Tuning a helical minibinder against an E2 ubiquitin-conjugating enzyme

A phenylalanine on one of the target's strands is the landmark of this site, forming a hydrophobic patch with a leucine and an isoleucine amid acidic side chains. The target is an E2 ubiquitin-conjugating enzyme from Rhabditomorpha, and the binder has 64 residues and meets it with two helices. All structures and binding outcomes here are computed from models, not measured.

Target sequence: MGEPQASLLLKKQLAELRRLPVEGFSAGLVNDDDIYKWEVLVIGPPDTLYEGGFFKAILDFPKDYPQKPPKMKFVSEIWHPNIDKDGHVCISILHDPGDDKWGYERPEERWLPVHTVETILLSVISMLADPNFESPANVDAAKMQRENYAEFKKRVAACVRKSQEE

Starting binder: MSRERIARKRLFRLVAMYRYLQFLAKRMKKVKNGKKKRRIRRRYLRFKKIYLRKVEKFRRFLRQ

The two are predicted to dock like this:
């Protein structure tokens, strides 16, 4: 009967992003019937290796949003230490403080209900510019960036060009 | 997925691409370093070609 709190909040956040667009991404719904599943284009920041990329990602929101964070997965191929090979974004802001899997992270660095889709996407854009090497999700990308930067740049450039052609 | 939904998704991406071209054009006007300005211009022209090709594909999709 009444619309769930999460659905109302997500509709509000989507409307705000459409009214006041944020440079660096564009957001919409995968299906107009499902407010819980968003399609996002993350635009590679200027002066980074990802510059000019148009990386598609999916945000999958839980029914108890904003008490729990969404999961974010890149569908576009992207080579980055904090994005695993399946495309899952692995940054602390998306991690529930109560999740034992991320127990090595400080609770204040993890998900807080005050976060919005905008703060999530801004954090992801920041991650592209400044990777976290403390616990990489893609060990091969982290190793390549550290030990063979020329090859890392080529691999990222290929991702950028592929994303533009998608 | 319906043709209208496909069209809306493709248009959404094209609008985002166009806005990025505008961003690059504005950045070229502000950058004074000749090498950096030339690099941005090359990115702009390359991306514009991709954009225009996608616009043409979208127009064909709308016809049939």

Each variant is built on the current lead, meaning the best design so far, and compared with it.

The first mutation is I50N, in the binder's second helix, where Ile50 rests against the target's Gln164 and Glu165. With it in place, the binder is predicted to underperform the starting design. No reliable bound structure emerges, so I can only infer that the smaller, polar asparagine gives up useful packing. Ile50 stays.

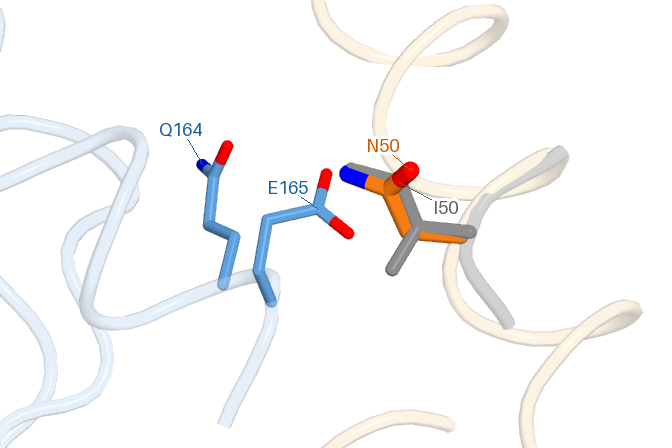
I50N beside Gln164 and Glu165, with the old side chain gray, the new one orange and target residues blue. In every panel, a dashed line is a polar contact in that particular model; the text follows the consensus of the predictions, so the two can differ.

K36E reverses the charge of a second-helix lysine that has no consistent contact with the target. Versus the starting design, this variant is predicted to be the stronger binder, and it becomes the current lead. Glu36 finds no regular partner either, so the contacts don't explain the gain.

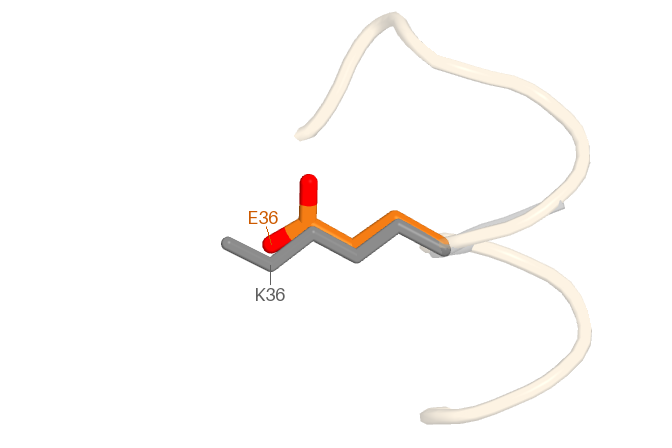
K36E, with the old binder laid onto the new pose and no target residue near enough to draw.

F47I replaces a second-helix ring lying against the target's Phe54 and Gln164. In the model it strongly favors complex formation relative to the current lead, and it is carried forward. Ile47 touches the same pair. Elsewhere, binder Phe12 gains contact with target Ala27, binder Arg13 gains packing and a salt bridge with target Glu166, and binder Tyr20 loses touch with target Glu51. A more compact hydrophobe may let the first helix settle better.

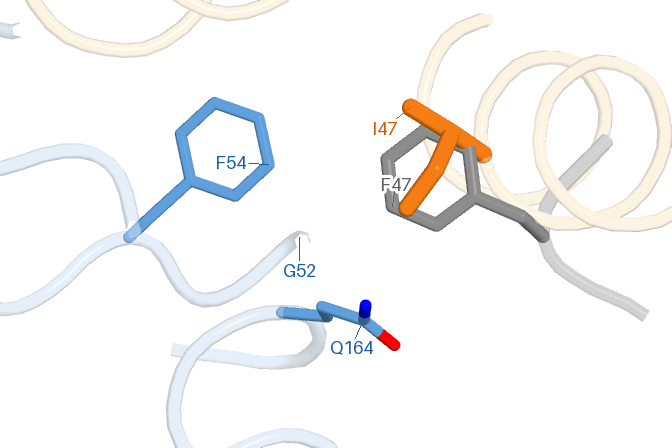
F47I with target Gly52, Phe54 and Gln164.

I47P and K54S come together. Ile47 sits on target Phe54 and Gln164, while Lys54, farther along the helix, leans on target Glu165 and hydrogen-bonds to the backbone of Glu165 and Glu166. Predicted target engagement falls far below that of the current lead, and neither is kept. The variant cannot be placed reliably. Proline may distort the helix and serine may be too short to reach, but their effects can't be separated.

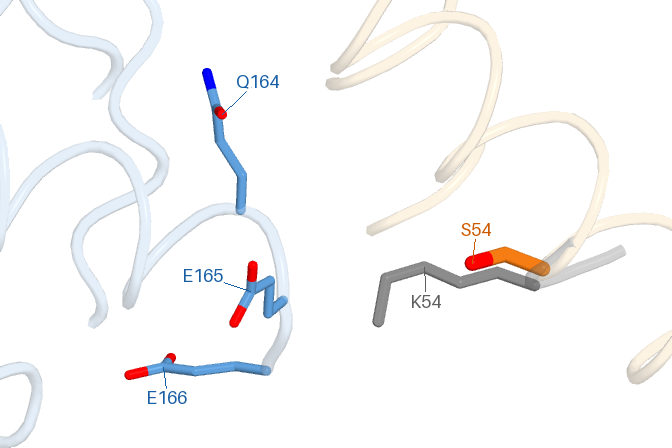
K54S with target Gln164, Glu165 and Glu166.

Next, F12Y is paired with I47N. Phe12, in the first helix, covers target Ser26, Ala27, Glu39 and Leu41, and Ile47 meets target Phe54 and Gln164. With both mutations, the binder is predicted to underperform the current lead by a wide margin, so they are dropped. There is no trustworthy pose to inspect, though adding polar groups at two packing sites could make both costlier to bury.

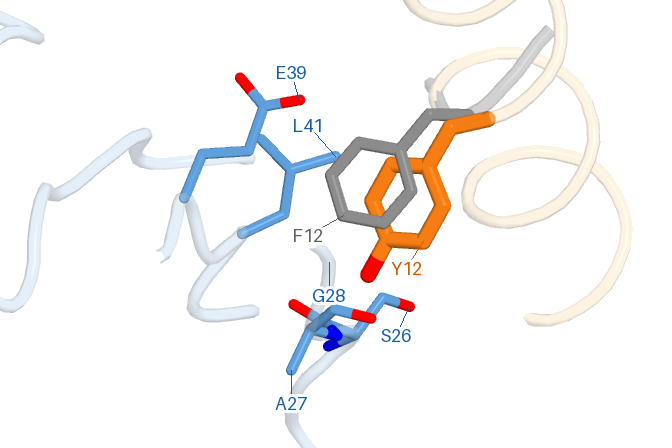
F12Y laid onto the earlier design's pose, with target Ser26, Ala27, Gly28, Glu39 and Leu41.

Y20W enlarges a first-helix ring nestled against target Ile43, Gly52 and Phe54. Versus the current lead, this variant is expected to be a much weaker binder, and Tyr20 stays. The model settles on no convincing complex; perhaps the indole is too bulky for this spot.

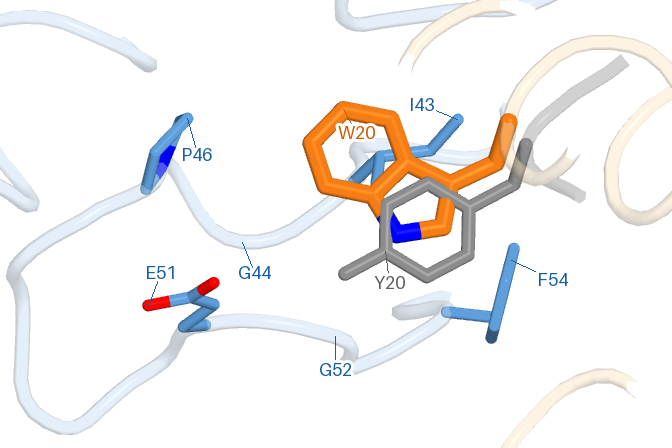
Y20W with target Ile43, Glu51, Gly52 and Phe54.

R43L and R46N remove two second-helix arginines. Arg43 lies against target Glu51 and forms a salt bridge with it, while Arg46 only grazes target Gln164. The pair is predicted to favor complex formation, and both join the current lead. Leu43 still touches Glu51 and Asn46 hydrogen-bonds to Gln164, although binder Arg27 loses contact with target Pro46. Packing may be enough at position 43, but neither mutation can be credited alone.

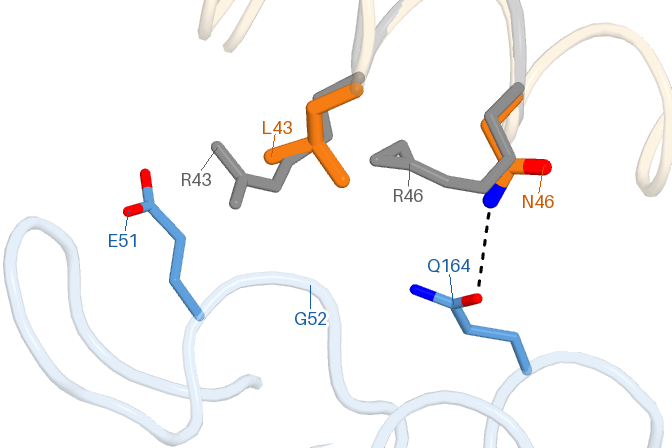
R43L and R46N with target Glu51, Gly52 and Gln164.

Y20F comes with E36A. In the current lead, Tyr20 contacts target Ile43, Gly52 and Phe54 and hydrogen-bonds to the Gly52 backbone, while Glu36 sits near the like-charged target Asp47. Computed engagement is greatly reduced, and the pair is discarded. Phe20 keeps the packing without the hydrogen bond, and Ala36 has no lasting contact. I suspect the missing hydroxyl, though this variant doesn't isolate it.

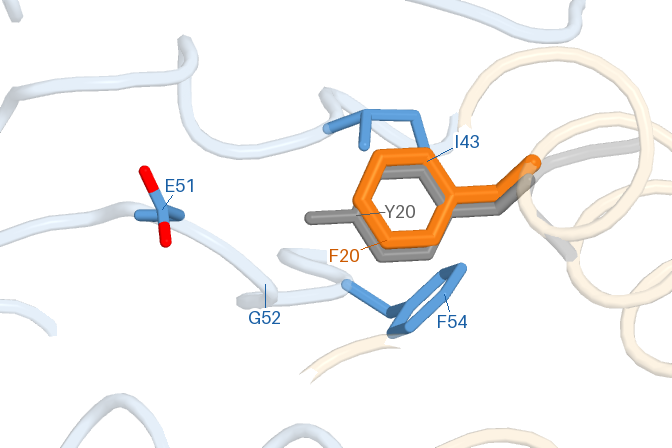
Y20F with target Ile43, Glu51, Gly52 and Phe54.

F12Y now appears alone, on a ring that rests against target Ser26, Ala27 and Leu41. With it in place, the modelled binder underperforms the current lead, so Phe12 remains. Tyr12 hydrogen-bonds to the Ser26 side chain and the backbone of Ser26 and Ala27, but leaves Leu41. Binder Arg13 also loses Leu41 and its salt bridge to target Glu166. The new hydrogen bonds apparently don't repay what they disturb.

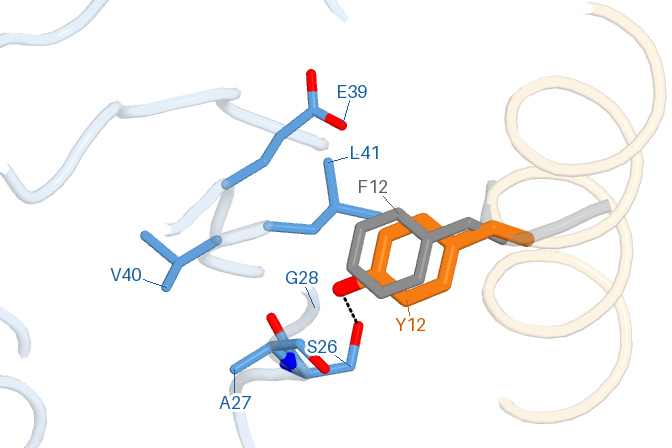
F12Y with target Ser26, Ala27, Gly28, Glu39, Val40 and Leu41.

A16M and R27K both fall in the first helix. Ala16 just brushes target Ser26, Leu41 and Phe54, and Arg27 forms salt bridges with target Asp47 and Glu51. This variant is predicted to bind more weakly than the current lead and is set aside. Met16 presses against Ser26 and Leu41, but Lys27 hardly reaches the acidic loop. Binder Phe12 also loses target Ala27, and binder Arg13 its salt bridge to target Glu166. Crowding at 16 or poorer charge pairing at 27 could be responsible.

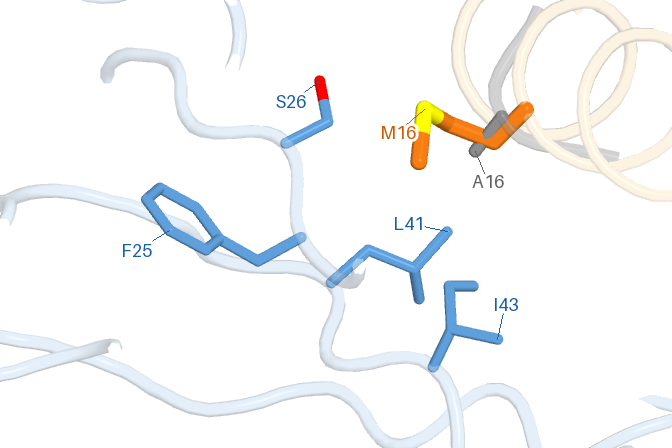
A16M with target Phe25, Ser26, Leu41 and Ile43.

A16S and I50K change that same lightly touching alanine and the isoleucine beside target Gln164 and Glu165. Relative to the current lead, they disfavor complex formation in the model and are not kept. Yet Ser16 hydrogen-bonds to target Ser26, and Lys50 keeps the packing while adding a hydrogen bond to Gln164 and a salt bridge to Glu165. Binder Lys54 stops leaning on Glu165. The added bonds may not cover the cost of stripping water from polar groups.

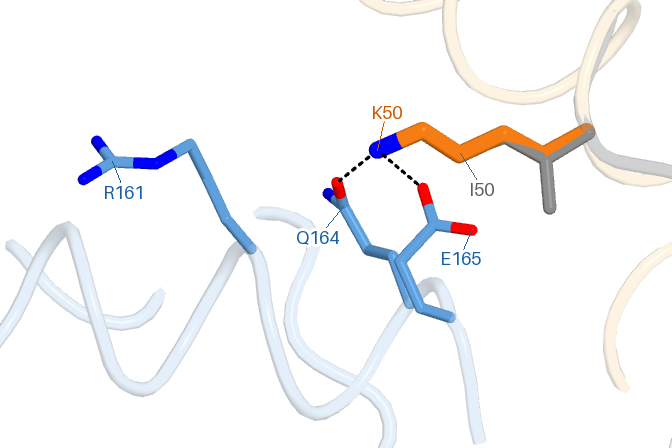
I50K with target Arg161, Gln164 and Glu165.

R27P replaces the arginine that pairs with target Asp47 and Glu51. Predicted engagement is lower than for the current lead, so Arg27 stays. Pro27 makes no sustained contact, and the lost salt bridges and proline's strain on a helix are both plausible causes.

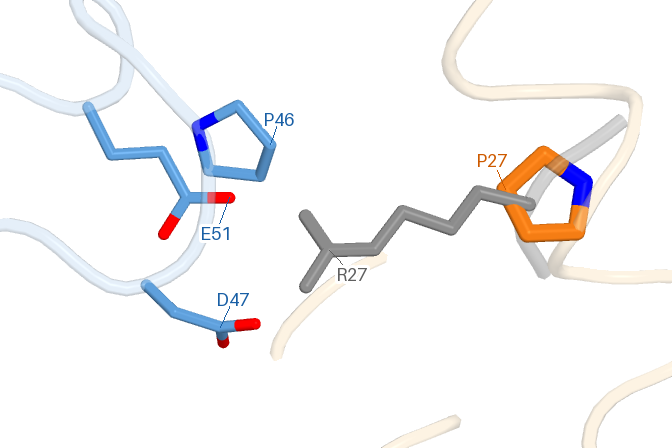
R27P with target Pro46, Asp47 and Glu51.

E36Q neutralizes the binder glutamate near target Asp47. With it in place, the binder is predicted to match the current lead, which keeps Glu36. Gln36 trades the like-charge encounter for a hydrogen bond to Asp47, so that particular interaction seems to matter little.

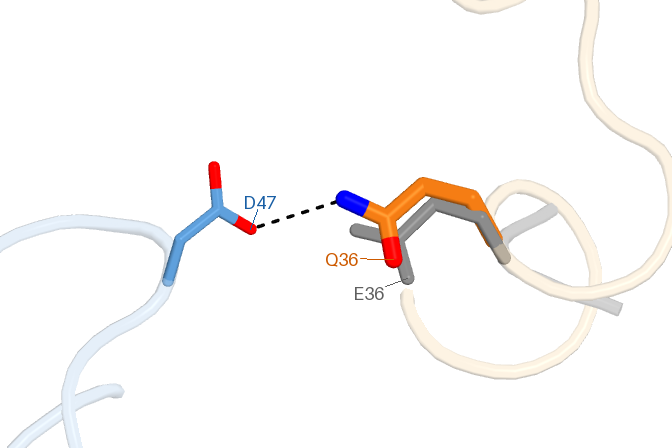
E36Q with target Asp47.

R13F is combined with I50E. Arg13, in the first helix, touches target Leu41 and Glu166, hydrogen-bonds to the backbone of Ser163 and Glu166, and forms a salt bridge with Glu166. Ile50 lies along target Gln164 and Glu165. Versus the current lead, the variant is predicted to bind far more weakly and is dropped. Phe13 meets target Leu41 and Phe54 but makes no polar bonds, and Glu50 keeps its packing but puts a negative charge beside Glu165. That glutamate loses its salt bridge with binder Arg53 and its packing with binder Lys54. Both mutations probably suit the target's acidic tail poorly.

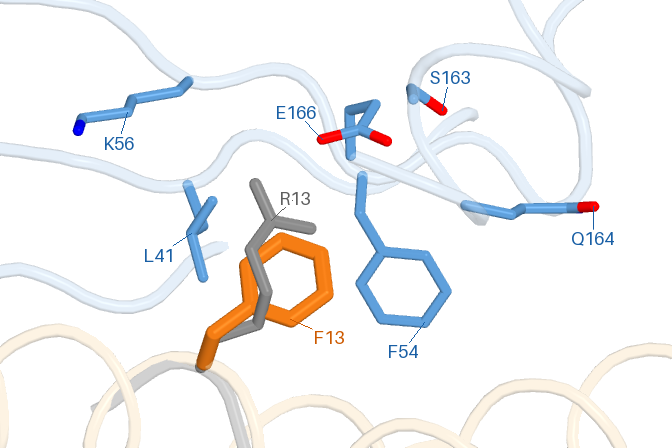
R13F with target Leu41, Phe54, Lys56, Ser163, Gln164 and Glu166.

R39L and N46L alter the second helix, where Arg39 forms salt bridges with target Asp47 and Glu51 and Asn46 hydrogen-bonds to target Gln164. Relative to the current lead, they are predicted to strongly disfavor complex formation, and neither is retained. No dependable pose results. Leucine can supply neither kind of polar interaction, which may account for the drop.

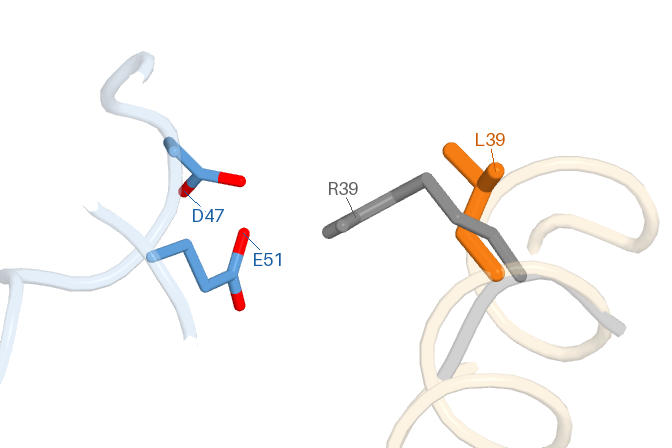
R39L laid onto the earlier design's pose, with target Asp47 and Glu51.

R13F with K54H changes two binder residues that hydrogen-bond to the backbone of the target's tail, Arg13 at Ser163 and Glu166, and Lys54 at Glu165 and Glu166. Modelled engagement is reduced, and the current lead stands. Phe13 contacts target Leu41, Phe54, Gln164 and Glu166, while His54 bonds to the Gln164 backbone and rests on Glu165 and Glu166. Extra packing seems a poor substitute for two positive charges here.

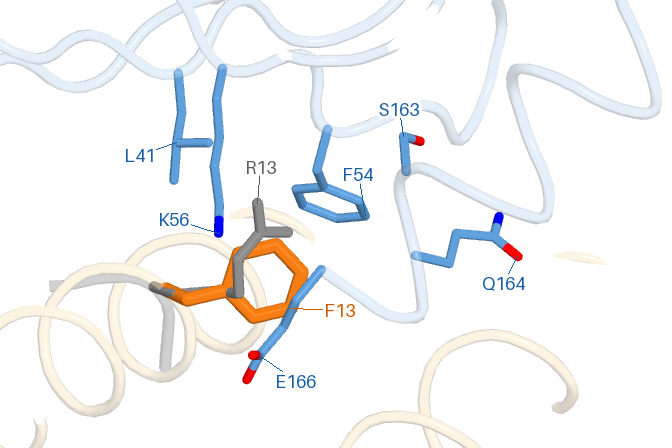
R13F among target Leu41, Phe54, Lys56, Ser163, Gln164 and Glu166.

R39K keeps the charge of the arginine bridging target Asp47 and Glu51. With it in place, the binder is expected to perform about as well as the current lead, so Arg39 stays. Lys39 pairs only with Glu51, suggesting that a positive charge near this loop is enough.

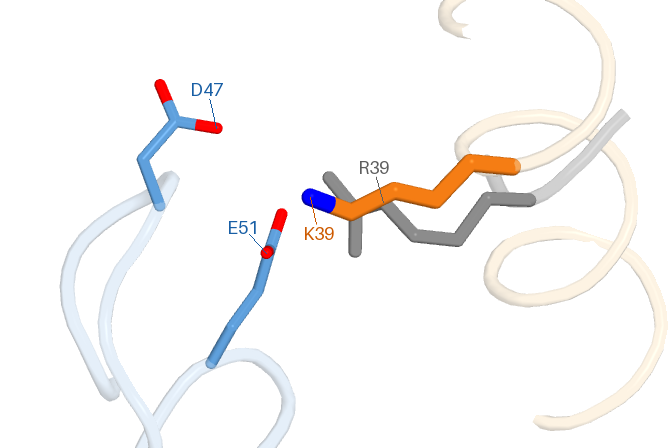
R39K with target Asp47 and Glu51.

N46A removes the amide that hydrogen-bonds to target Gln164. Versus the current lead, this variant is predicted to be about an equally good binder, and Asn46 is retained. Ala46 has no persistent contact, so the hydrogen bond looks dispensable. That hints that R39L drove the earlier loss with N46L, although leucine at 46 could have its own cost.

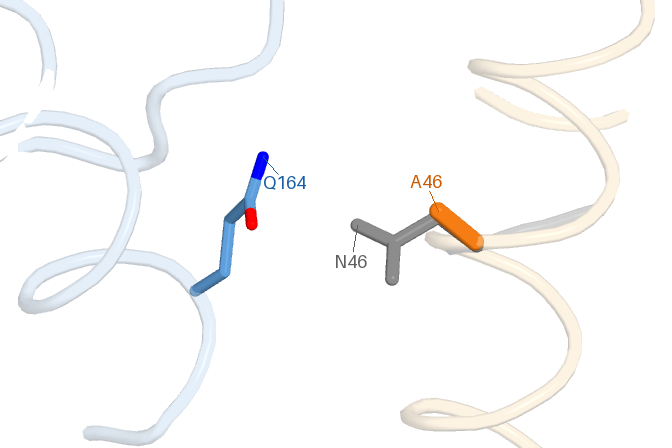
N46A with target Gln164.

R13L changes only the arginine that spans target Leu41, Ser163 and Glu166. Relative to the current lead, it is computed to disfavor complex formation and is not adopted. Leu13 touches just target Phe54. As with both Phe13 variants, the likely problem is that a hydrophobe can't replace arginine's bonds to the tail.

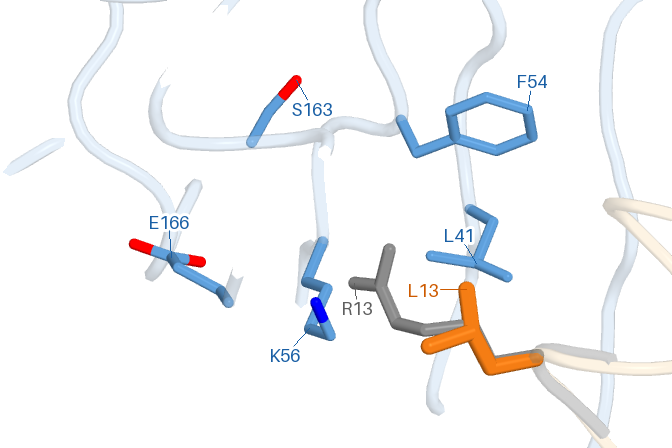
R13L with target Leu41, Phe54, Lys56, Ser163 and Glu166.

The best design overall carries K36E, R43L, R46N and F47I. It is predicted to bind far better than the start, and its interface is modelled with confidence.

Final binder: MSRERIARKRLFRLVAMYRYLQFLAKRMKKVKNGKEKRRIRRLYLNIKKIYLRKVEKFRRFLRQ

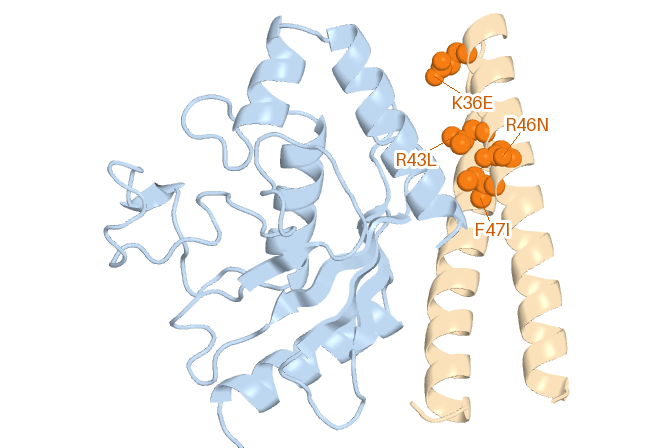
The final complex, with the target pale blue, the binder pale orange and side chains that differ from the start as orange spheres.

For this target, the predictions favor a closely fitted hydrophobic center. Binder Phe12 covers target Ser26, Ala27 and Leu41, while binder Met17, Tyr20 and Ile47 gather around target Phe54. Isoleucine suits position 47 much better than phenylalanine. Position 20 favors tyrosine, probably for both its size and its bond to the target's Gly52 backbone. Isoleucine at 50 and alanine at 16 also fare best, though position 16 changes only in paired mutations.

Around that center, the predictions favor positive side chains facing the target's acids. Binder Arg13, Arg53 and Lys54 hold the tail at Glu165 and Glu166, binder Arg8 and Lys9 meet target Asp32 and Glu39, and Arg27 plus an arginine or lysine at 39 face the target's Asp47 and Glu51 loop. Not every edge position needs that charge: 36 does better with glutamate than lysine and accepts glutamine, 43 accepts leucine, and 46 takes asparagine or alanine.

The models argue against proline in the helices, tryptophan at 20, hydrophobes at 13, and polar replacements at 12 or 50, even ones that add hydrogen bonds.